A polar, acidic surface is a hard thing for an antibody to hold. This site on a bacterial BON domain-containing protein spans helices and loops rich in glutamate, serine and amide side chains, with few hydrophobic groups. A binder has to replace the water around those polar groups with partners of its own while fitting closely against them.

Target sequence: MDQSNDPADVEMTRKIRDAITSSEGLSVNARNVKVITQGGSVVLRGPVESEQEKQTIESIARNAAGGGRVDNQLEVAPGT

Starting antibody Fv: VH: QVQLQQSGADLVRPGASVKLSCTASGFTSTSYYMHWVKQRPEQGLEWIGRIRPRSGDTKYAPKFQDKATLTADTSSNTAYLQLSSLTSEDTAVYYCGRDLNIDSWGQGTTLTVSS VL: DIVMTQSQKLMSTSVGDRVSITCKASQIITIMLAWYQQKPGQSPKPLIYLVSNRQTGVPDRFTGSGSGTDFTLTINNVQSDDLADYFCLQRYKAGRTFGAGTKLELK

Backbone model:
Amino acid sequence: MDQSNDPADVEMTRKIRDAITSSEGLSVNARNVKVITQGGSVVLRGPVESEQEKQTIESIARNAAGGGRVDNQLEVAPGT
Amino acid sequence: QVQLQQSGADLVRPGASVKLSCTASGFTSTSYYMHWVKQRPEQGLEWIGRIRPRSGDTKYAPKFQDKATLTADTSSNTAYLQLSSLTSEDTAVYYCGRDLNIDSWGQGTTLTVSS
Amino acid sequence: DIVMTQSQKLMSTSVGDRVSITCKASQIITIMLAWYQQKPGQSPKPLIYLVSNRQTGVPDRFTGSGSGTDFTLTINNVQSDDLADYFCLQRYKAGRTFGAGTKLELK
């Protein structure tokens, strides 16, 4: 899925990015995950350092998507 | 399943320093944060700060920036809270708590600062 | 600093009732809110993380809701074992802050 240029999708990506960077305690990897929005749907990709980071980013995305689909492809990278 | 075991109660004089410990046991990820929380009966719970033991990265609440020092020893799975220049205001129960959600808590260590 | 306000310090209830404990943030914290239970002489016990996710072992009669600044912990069918202090905690920016707590007692 490629990032949409639709203003609503672009704003959703911005909201998700802002919430991720504002969250206390997220690792550098978690703060740099890829967020892709299209047609109100979200795809999350990249490494995170724990299951709790994965859950945190998923919850942020679901809150921003307001019932849109969230495809969480984040991978917990052990030992980082 | 994760257990956090804290050091025992301590009685110290004003002006001294103390180092409290928190040892994790059970199956644990190597990628976690350890938090410290102060509780006084009438003041509630106050977050002191947290450390990421793997990197030594710390963050402190502004109130505790000049009072507390957080360290960790990954080889023993132990985190430490050092409190300096103790006063009666430091008399409290101190808890350690694990991970982003603070979903595991130690039993608490009672510190009494008395002349 | 983000101030977490629990406007009710003491709530009286009866076994079987439904109770709602509120927590308000001084600024938008999105969904970065947790709830803890504490009984006398014990450490805090985690109940709910990220607004609505129950910790393992927490009965489903505990539910959390809210977003932004206004958050609620609801206890359905209150049991005598639920008598405790309840605290909210934010983890948004600039560290973490707790609410002052709400004590739940029987009438």

Structures and binding effects here are model predictions, and experiments might disagree. Binder residues are marked HC (heavy chain) or LC (light chain), and unmarked residues belong to the target. Numbering is sequential along each chain. Each step is compared with the parent sequence, the best design so far, and its changes carry forward only where stated.

## Step 1

HC arginine 52 to tyrosine is paired with LC arginine 91 to histidine. The first arginine forms a salt bridge with Glu49, while the second hydrogen-bonds to Thr56 and, backbone to backbone, to Glu24. The pair is predicted to be strongly deleterious. No reliable binding pose emerges. Removing two positive charges near an acidic surface may be responsible, but their effects cannot be separated.

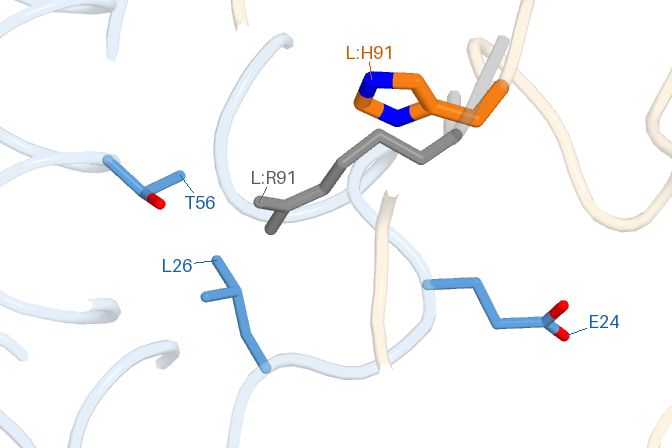
LC arginine 91 to histidine near Glu24, Leu26 and Thr56, with the old side chain gray, the new one orange and target residues blue. These views use one predicted model apiece and draw its polar contacts as dashes; the text counts only contacts that most of the models share.

## Step 2

This step changes HC serine 29 to alanine and HC arginine 52 to lysine. The serine has no lasting target contact, and the arginine pairs with Glu49. The result is predicted to be neutral, so the parent sequence stays. HC Ala29 also sits clear of the target, and HC Lys52 keeps the salt bridge, suggesting that either cation can serve here.

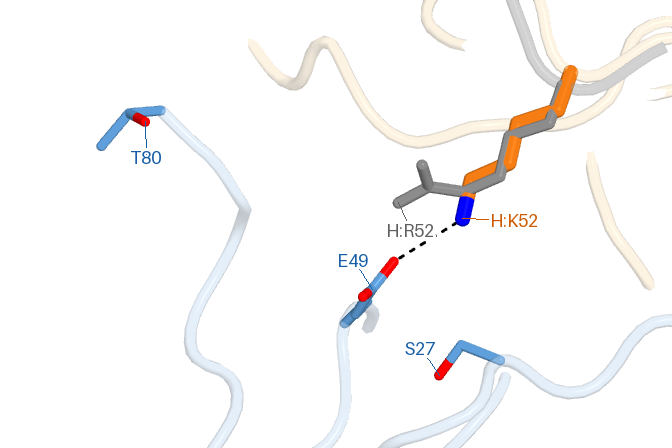
HC arginine 52 to lysine, with Ser27, Glu49 and Thr80.

## Step 3

The single change is HC leucine 100 to phenylalanine. This CDR-H3 leucine nestles against Gly25, Gln52 and Glu53, and its backbone hydrogen-bonds to Gln52. The change is predicted to diminish binding sharply, and the complex cannot be placed with confidence. A rigid aromatic ring probably fits poorly in this space between a target loop and helix.

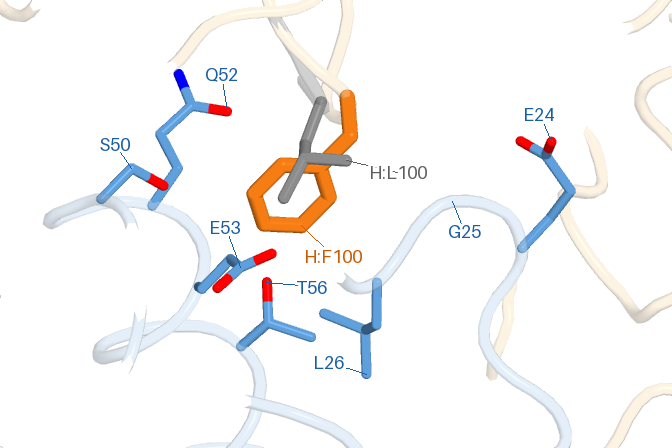
HC leucine 100 to phenylalanine, with Gly25, Gln52, Glu53 and Thr56.

## Step 4

LC leucine 50 to isoleucine alters a CDR-L2 residue lying against Thr56 and Ser59. The swap is predicted to be neutral and is not kept. LC Ile50 touches the same two residues, although LC Ile31 loses Ser59. This stretch of helix seems to accept either branching pattern in an aliphatic side chain of this size.

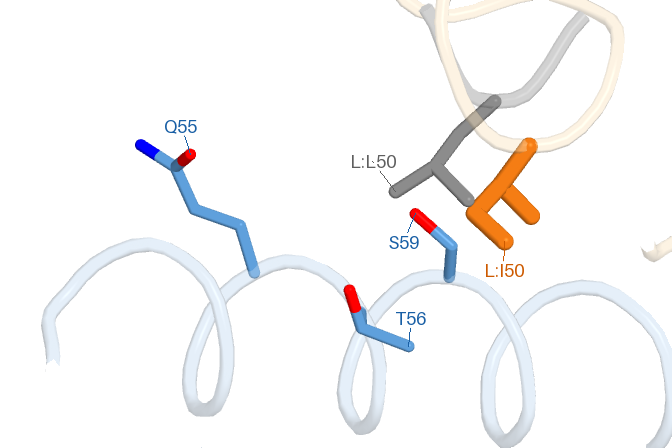
LC leucine 50 to isoleucine, beside Gln55, Thr56 and Ser59.

## Step 5

HC serine 31 to asparagine comes with LC arginine 91 to asparagine. The serine hydrogen-bonds to Glu49, and the arginine to Glu24 and Thr56. Together they are predicted to be highly deleterious, leaving no dependable pose. Asparagine can donate hydrogen bonds, but may lack the serine's compact fit or the arginine's reach and charge.

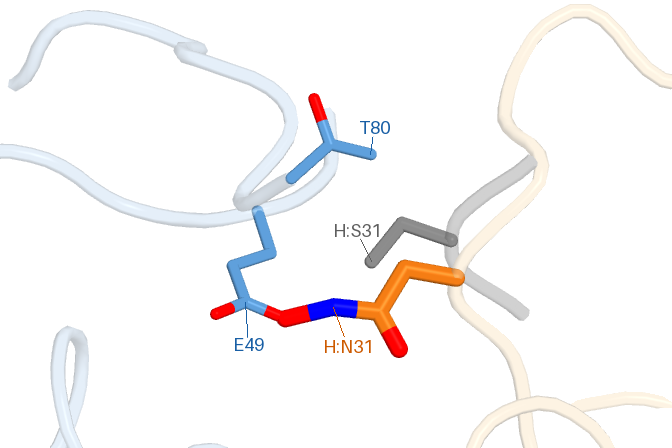
HC serine 31 to asparagine, near Glu49 and Thr80.

## Step 6

The changes are LC isoleucine 31 to valine and LC valine 51 to leucine. The isoleucine rests on Ser59, Ile60 and Asn63, whereas the valine has no persistent target contact. The pair is predicted to boost binding and becomes the parent sequence. LC Val31 retains all three contacts, LC Leu51 stays off the target, and LC Leu50 now also reaches Gln55. The light-chain loops may settle better against the helix, though neither change can be credited alone.

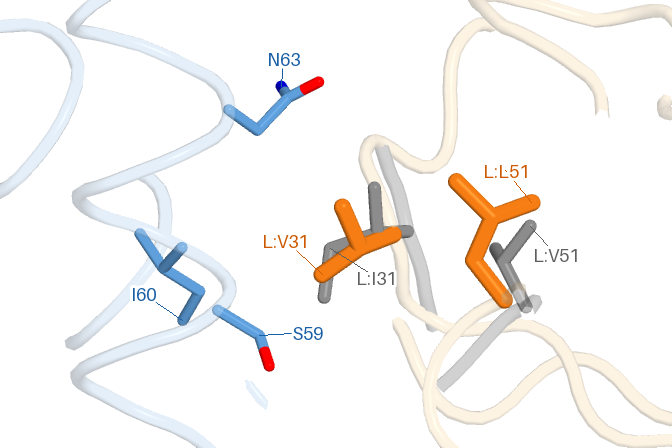
LC isoleucine 31 to valine and LC valine 51 to leucine, with Ser59, Ile60 and Asn63.

## Step 7

HC tyrosine 33 to phenylalanine is combined with LC arginine 91 to isoleucine. The tyrosine lies against Gly25 and hydrogen-bonds to its backbone, and the arginine bonds to Thr56. The combination is predicted to diminish binding greatly, with no trustworthy pose. Both side chains lose their hydrogen-bonding groups, but the recurrence of LC Arg91 in such losses makes it the stronger suspect.

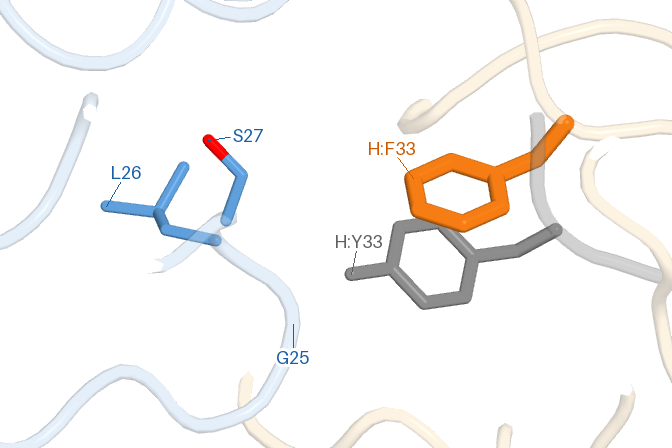
HC tyrosine 33 to phenylalanine, beside Gly25, Leu26 and Ser27.

## Step 8

Here HC leucine 100 to tyrosine accompanies LC arginine 91 to glycine. The leucine contacts Gly25, Gln52 and Glu53, and the arginine bonds to Thr56. The outcome is predicted to be severely deleterious, and the binding geometry is uncertain. Tyrosine may crowd the site as phenylalanine appears to in step 3, while glycine has no side chain to offer Thr56.

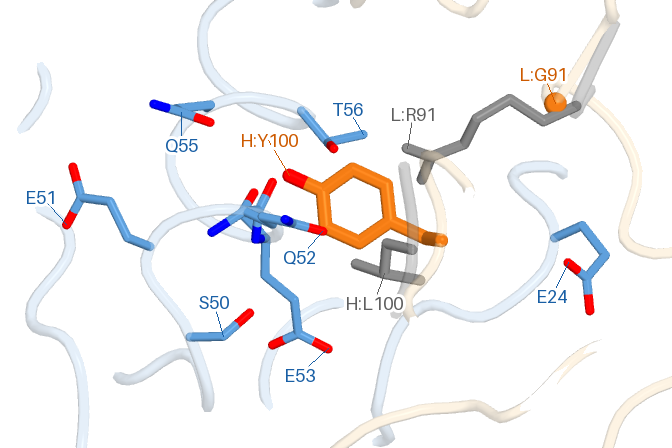
HC leucine 100 to tyrosine and LC arginine 91 to glycine, laid onto the parent's pose near Glu24, Gln52, Glu53 and Thr56.

## Step 9

HC tyrosine 33 to leucine replaces the ring that covers Gly25 and hydrogen-bonds to its backbone. The change is predicted to be strongly beneficial and enters the parent sequence. HC Leu33 still touches Gly25. HC Arg52 gives up its salt bridge with Glu49, takes over the hydrogen bond to the Gly25 backbone and leans on Ser27, while HC Arg54 packs against Gly79. The smaller side chain likely lets the arginine approach the loop, so the tyrosine's polar role passes to a neighbor.

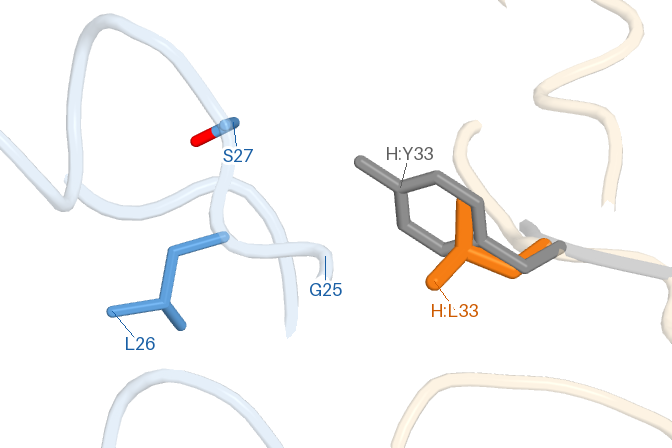
HC tyrosine 33 to leucine, beside Gly25, Leu26 and Ser27.

## Step 10

This step makes HC arginine 54 to asparagine and HC leucine 100 to threonine. The arginine lies along Gly79 and Thr80, bonding to the latter's backbone, and the leucine packs against Gly25, Gln52 and Glu53. The pair is predicted to diminish binding. HC Asn54 falls out of contact, and HC Thr100 keeps only the backbone bond to Gln52. A new salt bridge from HC Arg52 to Glu53 apparently cannot repay the packing lost by shortening both side chains.

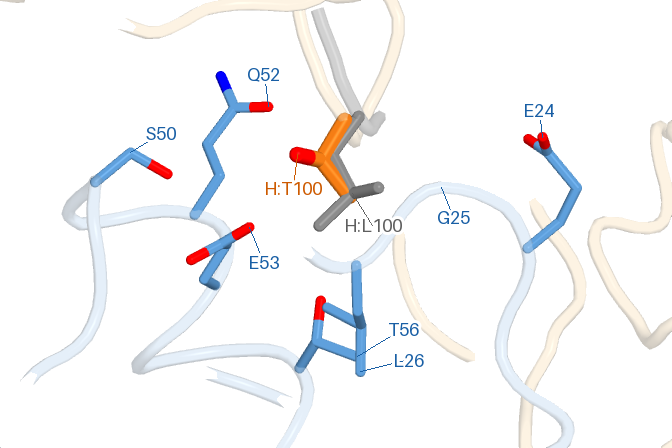
HC leucine 100 to threonine, with Gly25, Gln52, Glu53 and Thr56.

## Step 11

HC aspartate 103 to tryptophan is joined by LC leucine 50 to tyrosine. The aspartate hydrogen-bonds to Gln52, and the leucine spans Gln55, Thr56 and Ser59. These changes are predicted to be very deleterious, and no convincing pose remains. Either large ring could obstruct the helix, and tryptophan also removes a hydrogen-bond acceptor.

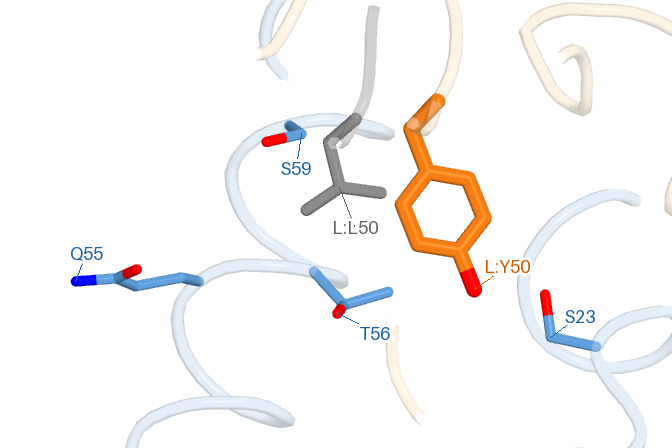
LC leucine 50 to tyrosine, near Gln55, Thr56 and Ser59.

## Step 12

The changes are LC glutamine 55 to histidine and LC tyrosine 92 to phenylalanine. The glutamine makes no regular target contact, while the tyrosine rests on Ser22 and shares a backbone hydrogen bond with Glu24. The effect is predicted to be neutral, leaving the parent sequence in place. LC His55 remains out of contact. LC Phe92 keeps both interactions and adds Ala19, though HC Ser31 and LC Met32 each lose a packing contact. The tyrosine's hydroxyl appears dispensable.

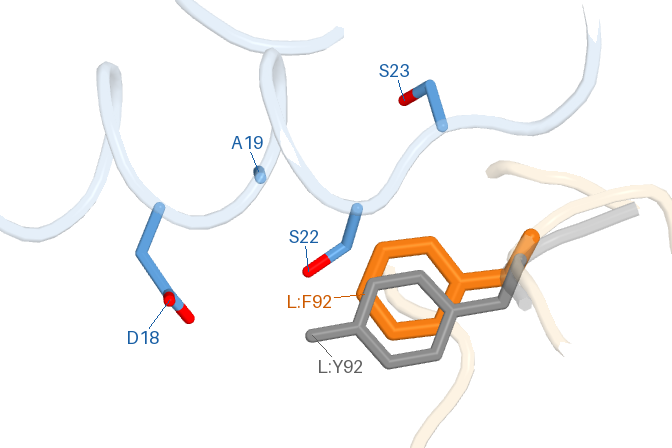
LC tyrosine 92 to phenylalanine, with Ala19, Ser22 and Ser23.

## Step 13

HC leucine 100 to glutamate is tested with LC tyrosine 92 to glutamate. The leucine sits against Gly25, Gln52 and Glu53, and the tyrosine engages Ser22 and Glu24. The pair is predicted to diminish binding drastically. HC Glu100 keeps its backbone bond to Gln52 but loses the packing and lies close to Glu53. LC Glu92 only grazes Ser22 and Ser23, and LC Arg96 loses its bond to the Glu24 backbone. Charge repulsion probably compounds the poorer fit.

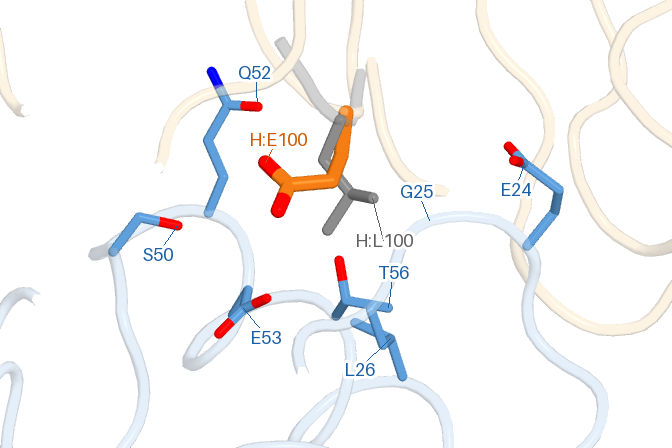
HC leucine 100 to glutamate, with Gly25, Gln52 and Glu53.

## Step 14

HC asparagine 101 to glycine comes with LC tyrosine 92 to leucine. The asparagine packs against Gln52 and bonds to it through the backbone, much as the tyrosine packs against Ser22 and bonds to Glu24. The result is predicted to be strongly deleterious. Both backbone bonds survive, but both packing contacts vanish, and LC Arg96 releases the Glu24 backbone. Backbone bonds alone seem insufficient, and glycine may also loosen CDR-H3.

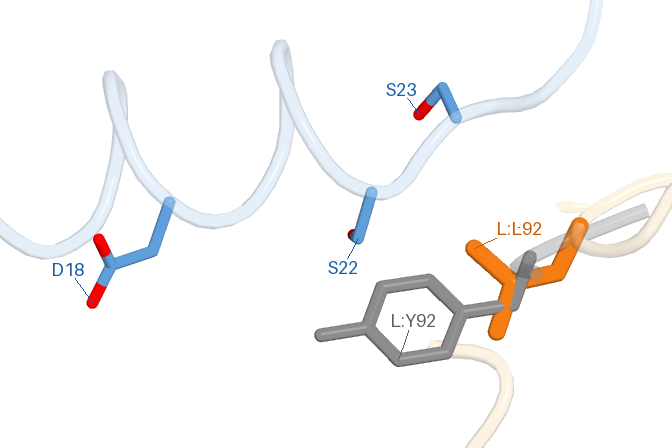
LC tyrosine 92 to leucine, near Asp18, Ser22 and Ser23.

## Step 15

HC histidine 35 to serine and LC threonine 30 to tyrosine alter residues that just brush Glu24 and Asn63, respectively. The pair is predicted to be deleterious. HC Ser35 loses touch with the target, and LC Tyr30 still only skims Asn63. HC Tyr32 gains contact with Ser50 and Gln52, but HC Asp99 and HC Asn101 let go of Gln52. One or both changes may indirectly displace CDR-H3.

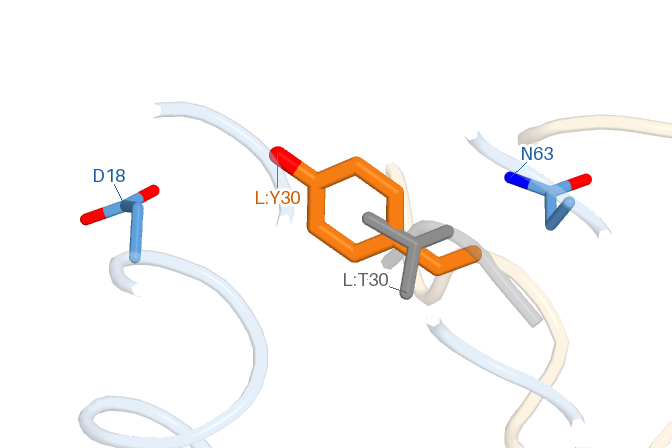
LC threonine 30 to tyrosine, near Asp18 and Asn63.

## Step 16

The adjacent changes are LC arginine 91 to leucine and LC tyrosine 92 to lysine. Both old residues form backbone bonds with Glu24; the arginine also bonds to Thr56 and the tyrosine rests on Ser22. The pair is predicted to diminish binding steeply. LC Lys92 preserves the tyrosine's contacts, but LC Leu91 loses both bonds. Glu24 trades its salt bridge with HC Arg50 for one with LC Lys93, and HC Leu33 leaves Gly25. Losing the arginine plausibly unsettles the grip on this whole loop.

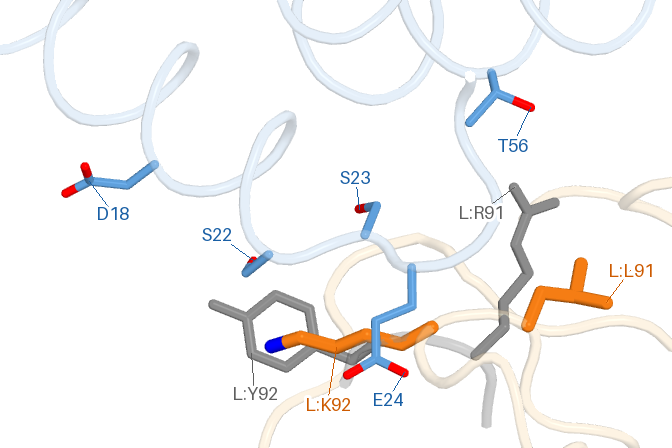
LC tyrosine 92 to lysine and LC arginine 91 to leucine, with Ser22, Glu24 and Thr56.

## Step 17

LC arginine 91 to asparagine is paired with LC arginine 96 to valine. The first arginine bonds to Glu24 and Thr56, and the second holds Glu24 by a salt bridge and a hydrogen bond to its backbone. The changes are predicted to be highly deleterious. LC Asn91 scarcely reaches Glu24, and LC Val96 makes no stable contact. Despite new heavy-chain contacts with Gln52, Glu53 and Thr56, depriving Glu24 of two partners is probably too costly.

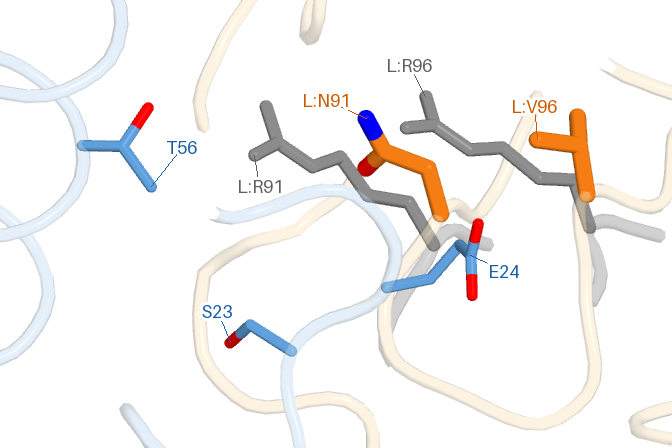
LC arginine 91 to asparagine and LC arginine 96 to valine, with Ser23, Glu24 and Thr56.

## Step 18

HC aspartate 99 to asparagine is combined with LC threonine 30 to isoleucine. The aspartate packs against Gln52, and the threonine lightly touches Asn63. The pair is predicted to be beneficial and is carried forward. HC Asn99 only brushes Gln52, while LC Ile30 grazes Ala19, Ile60 and Asn63. LC Tyr92 gains Ala19, and LC Met32 loses Ser23. These small shifts do not clearly explain the gain, though one fewer negative charge or a little more hydrophobic cover could help.

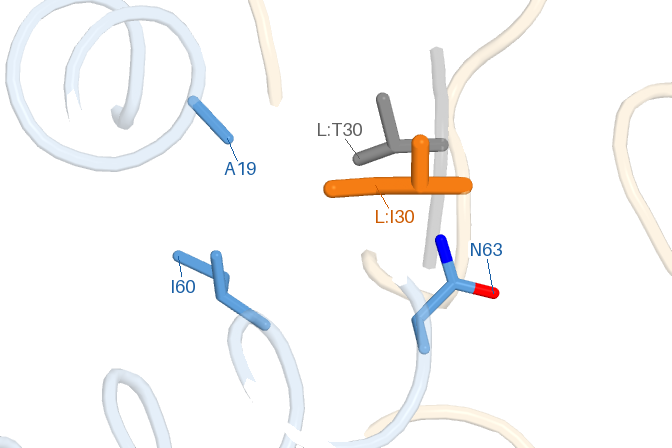
LC threonine 30 to isoleucine, near Ala19, Ile60 and Asn63.

## What the predictions favor

The best design carries the changes from steps 6, 9 and 18. It has a confidently modelled interface and is predicted to bind far better than the starting antibody.

Final sequence: VH: QVQLQQSGADLVRPGASVKLSCTASGFTSTSYLMHWVKQRPEQGLEWIGRIRPRSGDTKYAPKFQDKATLTADTSSNTAYLQLSSLTSEDTAVYYCGRNLNIDSWGQGTTLTVSS VL: DIVMTQSQKLMSTSVGDRVSITCKASQIIIVMLAWYQQKPGQSPKPLIYLLSNRQTGVPDRFTGSGSGTDFTLTINNVQSDDLADYFCLQRYKAGRTFGAGTKLELK

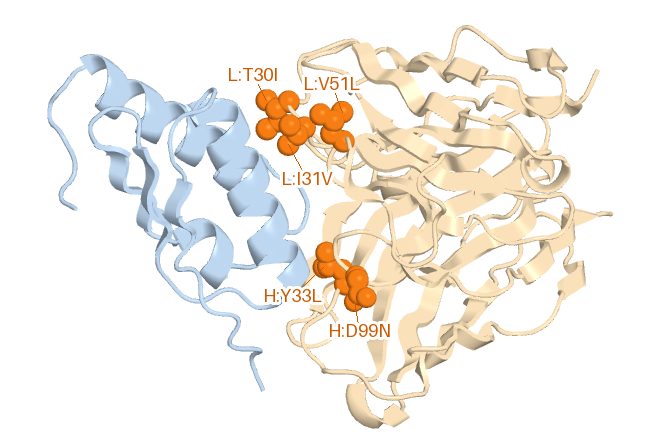
The final complex, with the target pale blue, the binder pale orange and side chains that differ from the start as orange spheres.

The predictions favor surrounding Glu24 with positive charge from HC Arg50 and LC Arg96, and keeping LC Arg91 for Thr56. Every variant replacing LC Arg91 fares much worse, although each includes a second change. At Gly25, the clearest isolated gain comes from leucine at HC 33, with HC Arg52 bonding to the target backbone. The long HC Arg54 reaches Gly79 and Thr80.

Gln52 is held by HC Leu100, HC Asn101 and HC Asp103, and none of the alternatives tried at HC 100 matches leucine. The helix from Gln55 to Asn63 suits modest aliphatic side chains at LC 31 and LC 50, while Ala19 and Ser22 take an aromatic ring at LC 92. The predictions argue against rings at HC 100, new acidic groups near the target's glutamates, and shortened side chains that keep a backbone bond but surrender the packing around it.